# Antibody mutations against a MoaD/ThiS family protein

Target, a MoaD/ThiS family protein from Aerophobetes bacterium: MKVKVQLRLLKVNDDVEIELKESSTIRHLLEKLVSIYGDDLKKLIYSTRQRFGVMAIVNGERSKLDQKLKHKDELLLILPVVGG

Starting antibody Fv, numbered sequentially along each chain: VH: QVHLQQSGAELMKPGASVKISCKATGYTFTDGILEWVKQRPGHGLEWLGEILPQIGFSHYNEKFKGKATFTTDTSSNTAYMQLSSLTSEDSAVYYCSRFDGSAGMYYWGQGTSVTVSS VL: DIVMTQATPSIPVTPGESVSISCRSNKSLEDYPFYSDLYWFLQRPGQSPRLLIFRVSDRGSGVPDRFSGSGSGTAFTLRISRVEAADVGIYFCLQTDPVQATFGAGTKLELK

Folding the sequences together gives this model.
């Protein structure tokens, strides 16, 4: 299946289409994106102690890591910048 | 200094709508999430939802979908919450809030009292 | 989905005592990277909440070190050493996850 991803992160700002195995979750998508964009994305995603890490919005709704994706889902990955 | 300044108390009739404001100063308004919280005596604190002004994205607590609507005006650094079809259950103090983990601060507005009476 | 329970609605204290306030979730808060987080607040009458603890154990800016947070999984504790008269008020926890935030009902700390 294919999903469209808008990346609006500090060093990673791109629009991509990603091919995934059927029944993939947002976690699987994030792992694939890290393989493409490397450490810049990995450091933003894998913080276990920050509330306002990467926000995932799927078809206009905020989502959890275990949410399953569907063909032609549209995702926005965004970092809400903290402080001025 | 980060500051969240809310509009004044509102006395409303059942069935009306009210819009309260939260003016943000001391940080870049489009940076990060701003939240809305309801507090009634005896019912504790309830999270109503959040808005990300950067993209105009709002996410609501399911319980309050259709009751509360969030908007922003980025030119005035102001967030708004509208409550529709007011009932006595909407009588509460409403807060806007924002967490800044790098500063170790959770900023809260002073609260806006909404009273719905017959 | 997540429910935060503060089983003790009120704790009477004498200044100088130490006290612990508990908060429990019905589900583990140890998820990643879109994680749940845990905060503690104090609210005095007529005031906005004040942050004490974030990320389970990190003190907020300007919060005295006699306040400490601990816990993991489903069980979390706020400890207050050497309670002062100014510490009276309602203490509540907040959990946040990617889709919702949930407050505990609060625990009132009051002087004997």
């Amino acid at each position: 299946m294919k999903v469209k991803v808008q990346l609006r992160l500090l060093k990673v700002n791109d629009d991509v289409e990603i091919e995934l195995k059927e029944s993939s979750t947002i976690r699987h998508l994030l792992e694939k994106l890290v393989s493409i964009y490397g450490d810049d994305l990995k450091k933003l995603i894998y913080s276990t102690r920050q509330r306002f890490g990467v926000m995932a919005i799927v078809n206009g709704e905020r989502s959890k890591l275990d949410q399953k994706l569907k063909h032609k889902d549209e995702l926005l990955l965004i970092l809400p910048v903290v402080g001025g | 200094q980060v500051h969240l300044q809310q509009s004044g108390a509102e006395l409303m009739k059942p069935g009306a709508s009210v819009k309260i404001s939260c003016k943000a100063t001391g940080y870049t308004f489009t940076d990060g999430i701003l939240e809305w919280v309801k507090q009634r005596p005896g019912h504790g604190l309830e999270w109503l939802g959040e808005i990300l002004p950067q993209i105009g994205f709002s996410h609501y607590n399911e319980k309050f979908k259709g009751k509360a609507t969030f908007t922003t005006d980025t030119s005035s650094n102001t967030a708004y919450m509208q409550l529709s079809s007011l009932t006595s259950e909407d009588s509460a103090v409403y807060y806007c809030s924002r967490f800044d983990g790098s500063a170790g601060m959770y900023y809260w507005g002073q609260g806006t009292s909404v009273t719905v009476s017959s | 989905d997540i429910v935060m329970t503060q089983a003790t609605p009120s704790i009477p204290v004498t200044p100088g005592e130490s006290v612990s306030i508990s908060c429990r979730s019905n589900k583990s808060l140890e998820d990643y990277p879109f994680y749940s987080d845990l905060y503690w607040f104090l609210q005095r009458p007529g005031q906005s909440p004040r942050l004490l603890i974030f990320r389970v154990s990190d003190r907020g800016s300007g919060v005295p070190d006699r306040f400490s947070g601990s816990g993991s999984g489903t069980a979390f504790t706020l400890r207050i050493s050497r309670v002062e008269a100014a510490d009276v008020g309602i203490y509540f926890c907040l959990q946040t996850d990617p889709v919702q935030a949930t407050f505990g009902a609060g625990t009132k700390l009051e002087l004997k």

All structures and binding effects here are computed predictions, and none is an experimental measurement.

## What does heavy Asp31Leu do?

The design ranks lower than the starting antibody, which remains the template. In CDR-H1, Asp31 only grazes target Gly83 and Gly84. With leucine the complex cannot be modelled reliably, and such faint contacts do not explain why.

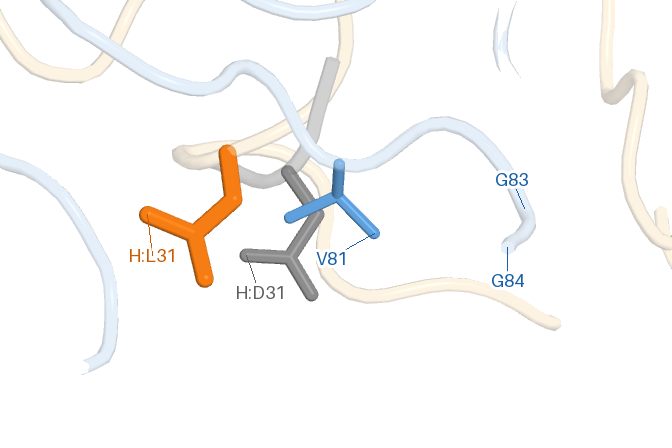
Heavy Asp31Leu with target Val81, Gly83 and Gly84, showing the old side chain in gray, the new one in orange and the target in blue. Here and below, any dashes link polar atoms that lie close in one sampled model; the description keeps to bonds found in a majority of the models.

## How do heavy Gln54Val and Arg98Met fare?

They are predicted to weaken binding and are dropped. Gln54 in CDR-H2 brushes target Ile78, Leu79 and Pro80, while Arg98 in CDR-H3 has no lasting contact. Both become hydrophobic, but the resulting pose is too uncertain to interpret.

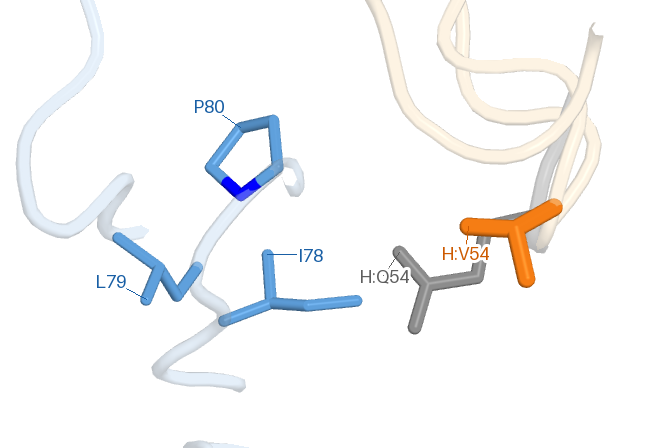
Heavy Gln54Val with target Ile78, Leu79 and Pro80.

## What about light Phe34Tyr and Tyr35Asp?

This design is superior by the score and becomes the template. In CDR-L1, Phe34 lay against target Leu30, Ala56 and Leu65; Tyr34 instead rests on target Tyr46 and hydrogen-bonds to its backbone. Asp35 gives up tyrosine's contacts with target Thr48, Arg49 and Gln50 and meets Leu65. Neighbouring light Tyr32 and Pro33 also lose contacts, suggesting that the loop settles differently, so neither mutation can take sole credit.

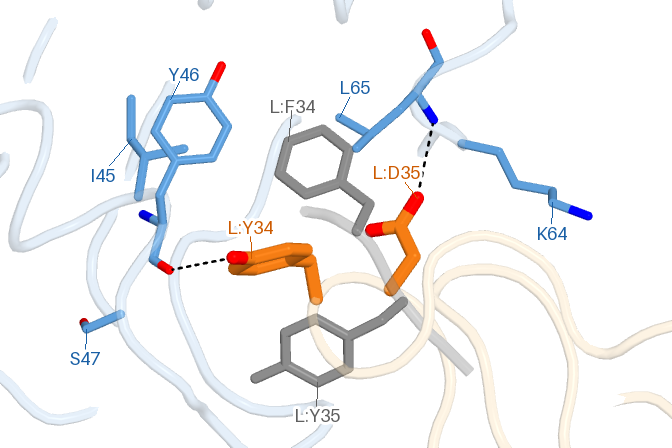
Light Phe34Tyr and Tyr35Asp with target Ile45, Tyr46, Lys64 and Leu65.

## What follows from heavy Gly101Asp with light Leu29Phe and Tyr39Trp?

The design ranks higher, and all three mutations are carried forward. Heavy 101 and light 29 make no stable target contact before or after. In CDR-L1, Tyr39 hardly reached target Arg51, whereas Trp39 lies against target Phe52. A broader aromatic surface plausibly suits that ring, though it is not tested alone. The light Pro98 backbone also gains a hydrogen bond to Arg51, while light Tyr34 and Asp35 lose some packing.

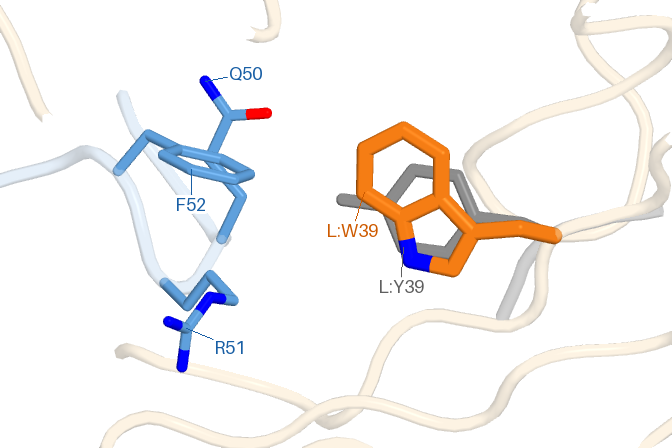
Light Tyr39Trp with target Gln50, Arg51 and Phe52.

## What happens with heavy Gln54Leu and Asp101Lys plus light Asp97Lys?

Predicted binding weakens sharply, and the template stands. Heavy Gln54 touches target Ile78, and heavy Asp101 has no regular partner. In CDR-L3, Asp97 forms a salt bridge with target Lys64 and a backbone hydrogen bond to Arg51. Lysine could be repelled by this positive patch, but no dependable pose emerges to check that.

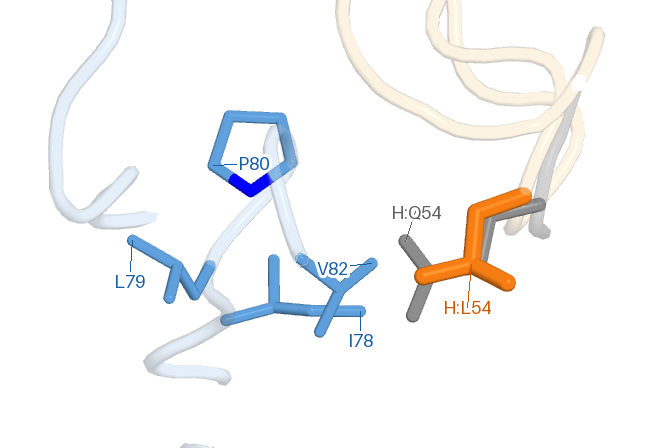
Heavy Gln54Leu with target Ile78, Leu79, Pro80 and Val82.

## How do light Tyr32Glu, Asp97Asn and Ala101Ser compare?

Together they are predicted to strengthen binding, giving a new template. Glu32 loses tyrosine's contact with target Tyr46, and Asn97 surrenders the Lys64 salt bridge and only skims Arg51. In CDR-L3, Ser101 hydrogen-bonds to target Arg51, which alanine did not engage. Light Asp35 and Pro98 also gain contact with target Arg49. These gains may outweigh the losses.

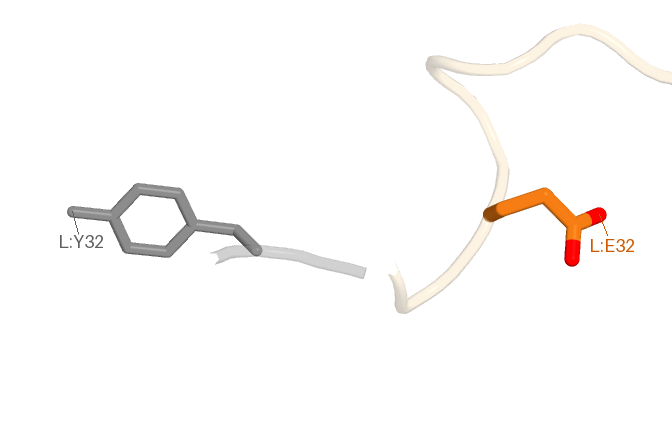
Light Tyr32Glu, with no target residue near enough to draw.

## Where do heavy Leu52Ile and Phe57Leu with light Asn97Asp rank?

They rank lower and are not kept. In CDR-H2, Leu52 covers target Met55, Ile78 and Pro80, but Ile52 reaches only Met55. Phe57 spans target Met55, Ile57, Glu61 and Arg62, but Leu57 retains only Ile57. Light Asp97 restores the Lys64 salt bridge, apparently too little to offset the thinner hydrophobic coverage.

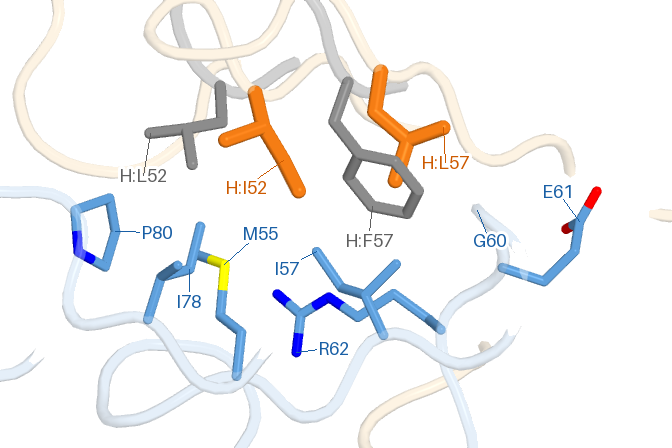
Heavy Phe57Leu and Leu52Ile with target Met55, Ile57, Arg62, Ile78 and Pro80.

## What is the effect of heavy Thr30Asp?

It is far inferior by the score and is discarded. Thr30 in CDR-H1 makes only glancing contact with target Pro80. Adding a negative charge leaves the pose unresolved, for reasons the contacts do not reveal.

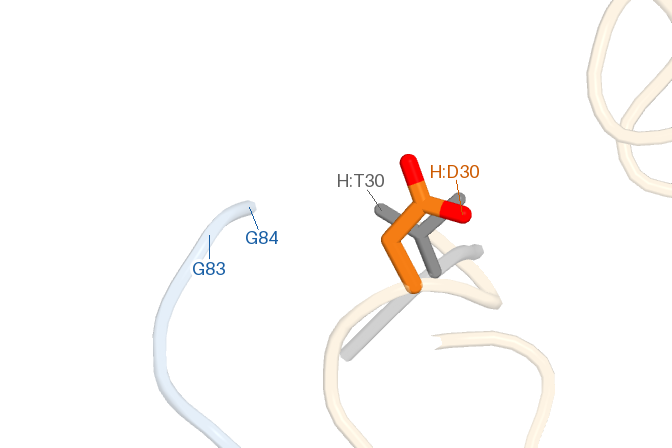
Heavy Thr30Asp with target Gly83 and Gly84.

## And heavy Ile33Phe?

This design ranks much lower, so Ile33 stays. That CDR-H1 side chain sits against target Met55. A rigid aromatic ring may be too bulky for the space, although the mutant gives no trustworthy structure to confirm it.

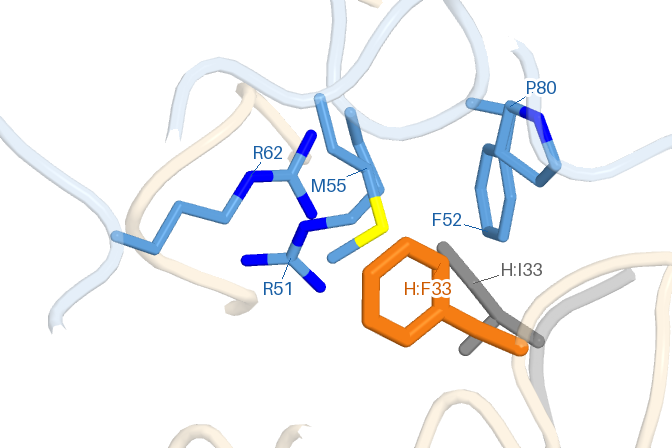
Heavy Ile33Phe with target Phe52, Met55 and Pro80.

## What comes of light Asp35Ala?

The mutation is predicted to strengthen binding and joins the template. Asp35 lay against target Arg49, their backbones hydrogen-bonded; alanine scarcely meets it. Elsewhere, light Pro33 gains a backbone hydrogen bond to target Lys64, and light Pro98 and Val99 gain contact with Lys64 and Ser63, respectively. Heavy Glu35 loses its salt bridge to target Arg51, and light Tyr34 leaves Leu65. The small side chain may let the light loops settle more favourably.

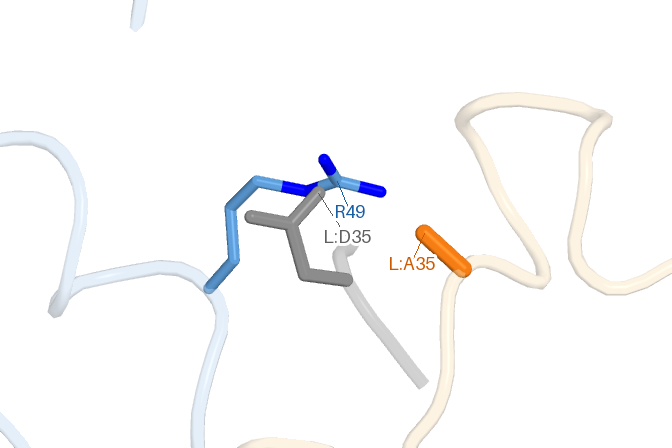
Light Asp35Ala with target Arg49.

## How does heavy Glu50Gln do alongside light Pro33Lys?

The pair is much inferior by the score and is set aside. Glu50 in CDR-H2 forms salt bridges with target Arg51 and Arg62, which neutral glutamine cannot do. Lys33 places a positive charge where proline's backbone bonds to target Lys64. Either could matter, and the new pose is uncertain.

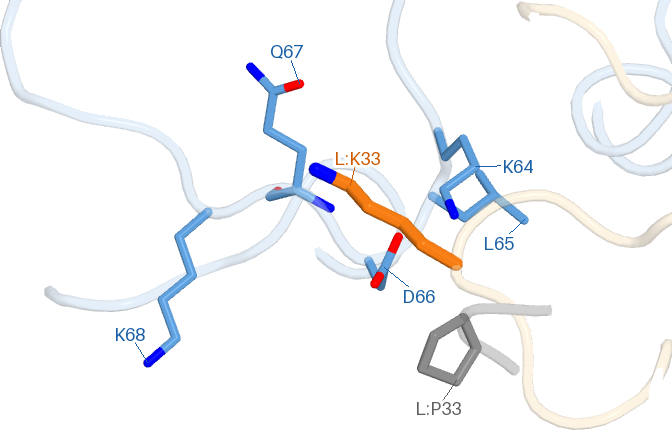
Light Pro33Lys with target Lys64, Leu65 and Asp66.

## What do heavy Leu52Ile and Gly56Asn with light Asn97Asp yield?

They yield a design that ranks far lower, leaving the template unchanged. Ile52 trades target Ile78 and Pro80 for Met55, and heavy 56 stays out of steady contact. Light Asp97 keeps its backbone bond to target Arg51 and adds the Lys64 salt bridge, but light Pro33 loses its bond to Lys64. Again, isoleucine's earlier branching seems to fit less well than leucine's shape.

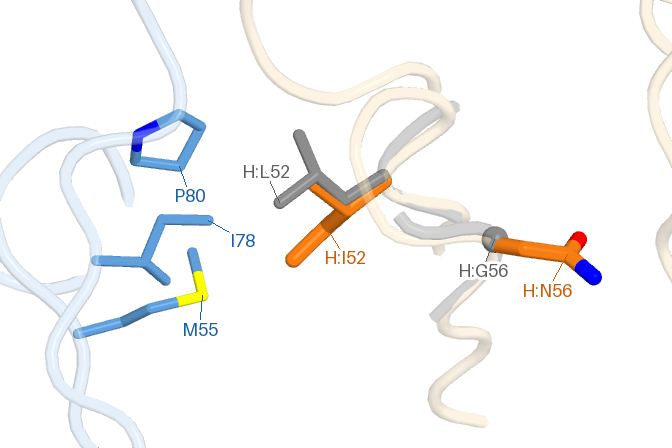
Heavy Leu52Ile and Gly56Asn with target Met55, Ile78 and Pro80.

## What if heavy Ile33Val, Glu50Arg and Phe57Met are combined?

Binding is predicted to weaken greatly, and none is retained. Valine shortens the side chain facing target Met55, and methionine removes the ring lying across Met55, Ile57 and Arg62. Arg50 would confront target Arg51 and Arg62 with their own charge. Repulsion is plausible, but there is no reliable pose to separate the effects.

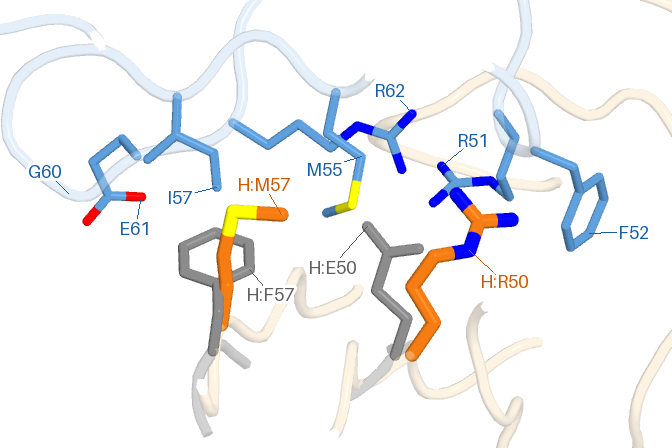
Heavy Phe57Met and Glu50Arg with target Arg51, Met55, Ile57 and Arg62.

## What does light Thr96Arg change?

The design ranks much lower, and the template keeps Thr96. This CDR-L3 residue just brushes target Arg51. A long, positive side chain could crowd or repel that arginine, though its placement cannot be established.

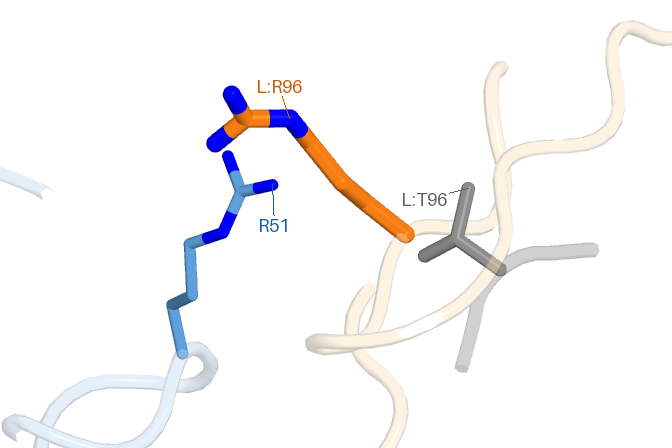
Light Thr96Arg with target Arg51.

## How do light Asp37Asn and Asn97Trp perform?

By the score they are far inferior, and both are dropped. Asp37 in CDR-L1 lightly touches target Gln50, while the Asn97 backbone bonds to target Arg51. Lost negative charge or tryptophan's bulk might disturb this region, but the model settles on no clear arrangement.

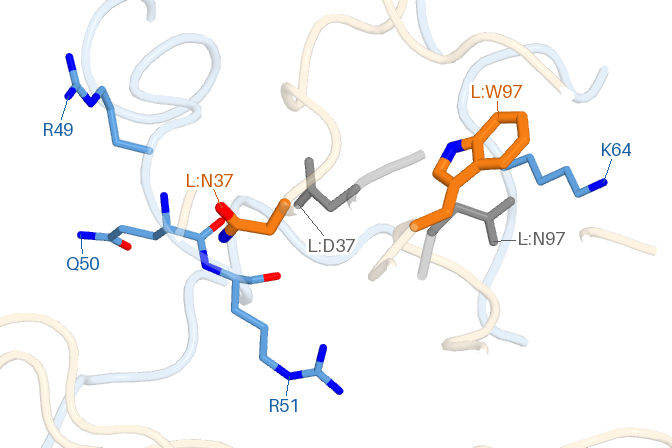
Light Asp37Asn and Asn97Trp with target Arg49, Gln50, Arg51 and Lys64.

## What about heavy Ile33Val with light Pro33Asp and Thr96Ser?

A large loss of binding is predicted, so the template holds. Valine and serine trim side chains beside target Met55 and Arg51, respectively. Aspartate removes the proline ring that may shape CDR-L1 for its bond to target Lys64. With the pose in doubt, the cause stays open.

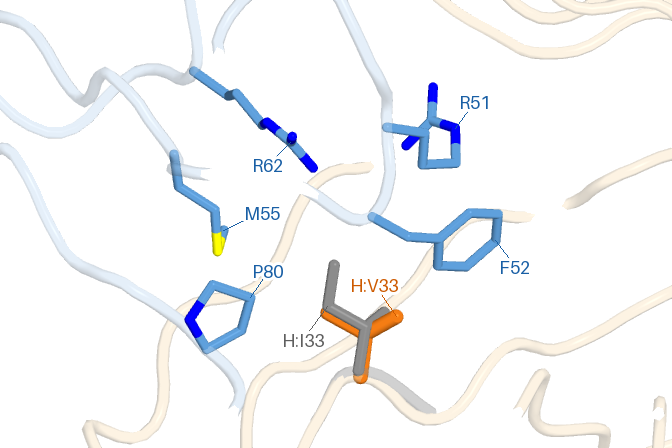
Heavy Ile33Val with target Phe52, Met55 and Pro80.

## Where does heavy Asp31Val land?

It ranks far lower and is not adopted. Asp31 rests against target Val81, and valine reaches Val82 as well. Heavy Glu35 regains its salt bridge to target Arg51, but light Pro33 and Pro98 lose their hold on target Lys64. Given the earlier leucine result, this position may prefer a polar or acidic residue despite its greasy neighbours.

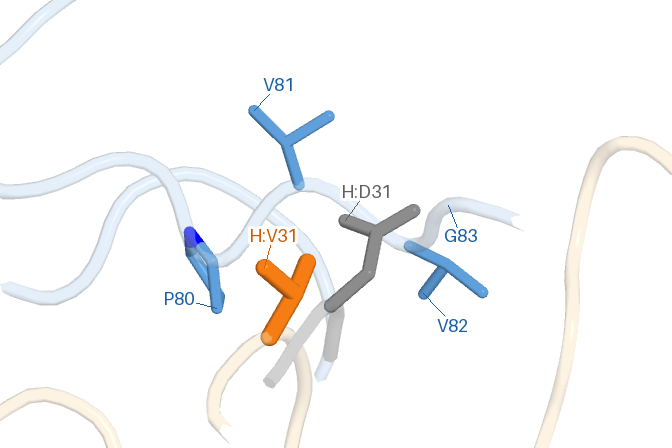
Heavy Asp31Val with target Pro80, Val81, Val82 and Gly83.

## What results from heavy Tyr106Ile and light Pro98Gln?

The design is much inferior by the score and is discarded. Tyr106 in CDR-H3 only grazes target Phe52. Light Pro98 nestles against target Arg49, Gln50 and Lys64, with backbone hydrogen bonds to Arg51 and Arg62. Glutamine may loosen this CDR-L3 turn, although the mutations are not separated and the pose is unreliable.

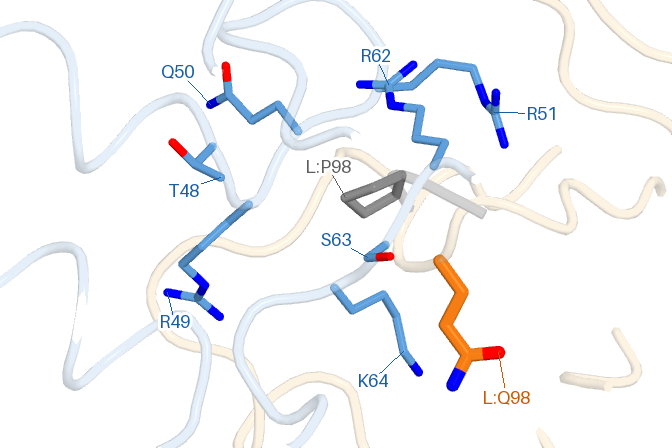
Light Pro98Gln with target Arg49, Gln50, Arg51, Arg62 and Lys64.

## Which design is best overall, and what does this target want?

The best is the template produced by light Asp35Ala, which ranks far higher than the start and has a confidently modelled interface. It carries heavy Gly101Asp and light Leu29Phe, Tyr32Glu, Phe34Tyr, Tyr35Ala, Tyr39Trp, Asp97Asn and Ala101Ser.

Final sequences: VH: QVHLQQSGAELMKPGASVKISCKATGYTFTDGILEWVKQRPGHGLEWLGEILPQIGFSHYNEKFKGKATFTTDTSSNTAYMQLSSLTSEDSAVYYCSRFDDSAGMYYWGQGTSVTVSS VL: DIVMTQATPSIPVTPGESVSISCRSNKSFEDEPYASDLWWFLQRPGQSPRLLIFRVSDRGSGVPDRFSGSGSGTAFTLRISRVEAADVGIYFCLQTNPVQSTFGAGTKLELK

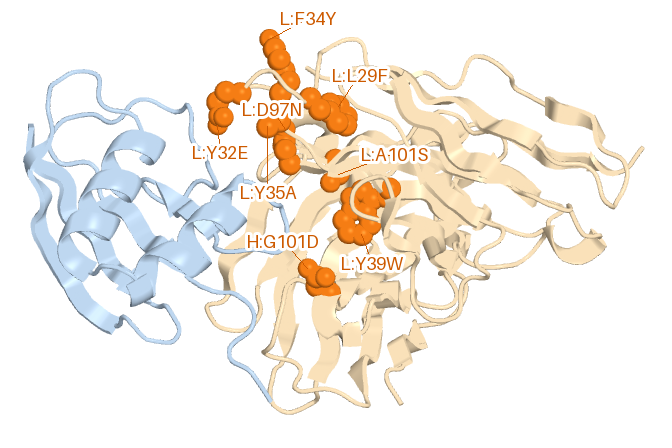
The whole final complex, with the target pale blue, the binder pale orange and side chains that differ from the start as orange spheres.

The predictions favour well-fitted hydrophobic side chains over target Met55, Ile57, Ile78 and Pro80, supplied by heavy Ile33, Leu52, Ile55 and Phe57. Target Phe52 takes aromatic partners in heavy Phe99 and light Trp39.

Around the target's positive residues, they favour acidic groups and hydrogen-bond acceptors. Heavy Glu50 pairs with Arg51 and Arg62, and light Glu32 pairs with Arg27 in the final model. Light Ser101 and the backbones of light Asn97, Pro98 and Gln100 also engage Arg51. Proline at light 33 and 98 and a small residue at light 35 appear to suit the approach to target Lys64.

The predictions argue against positive charge near target Arg51, Arg62 and Lys64, an aromatic ring at heavy 33, hydrophobic replacements for heavy Asp31, and aspartate at heavy 30. They also disfavour giving up CDR-H2 hydrophobic coverage in exchange for a salt bridge elsewhere.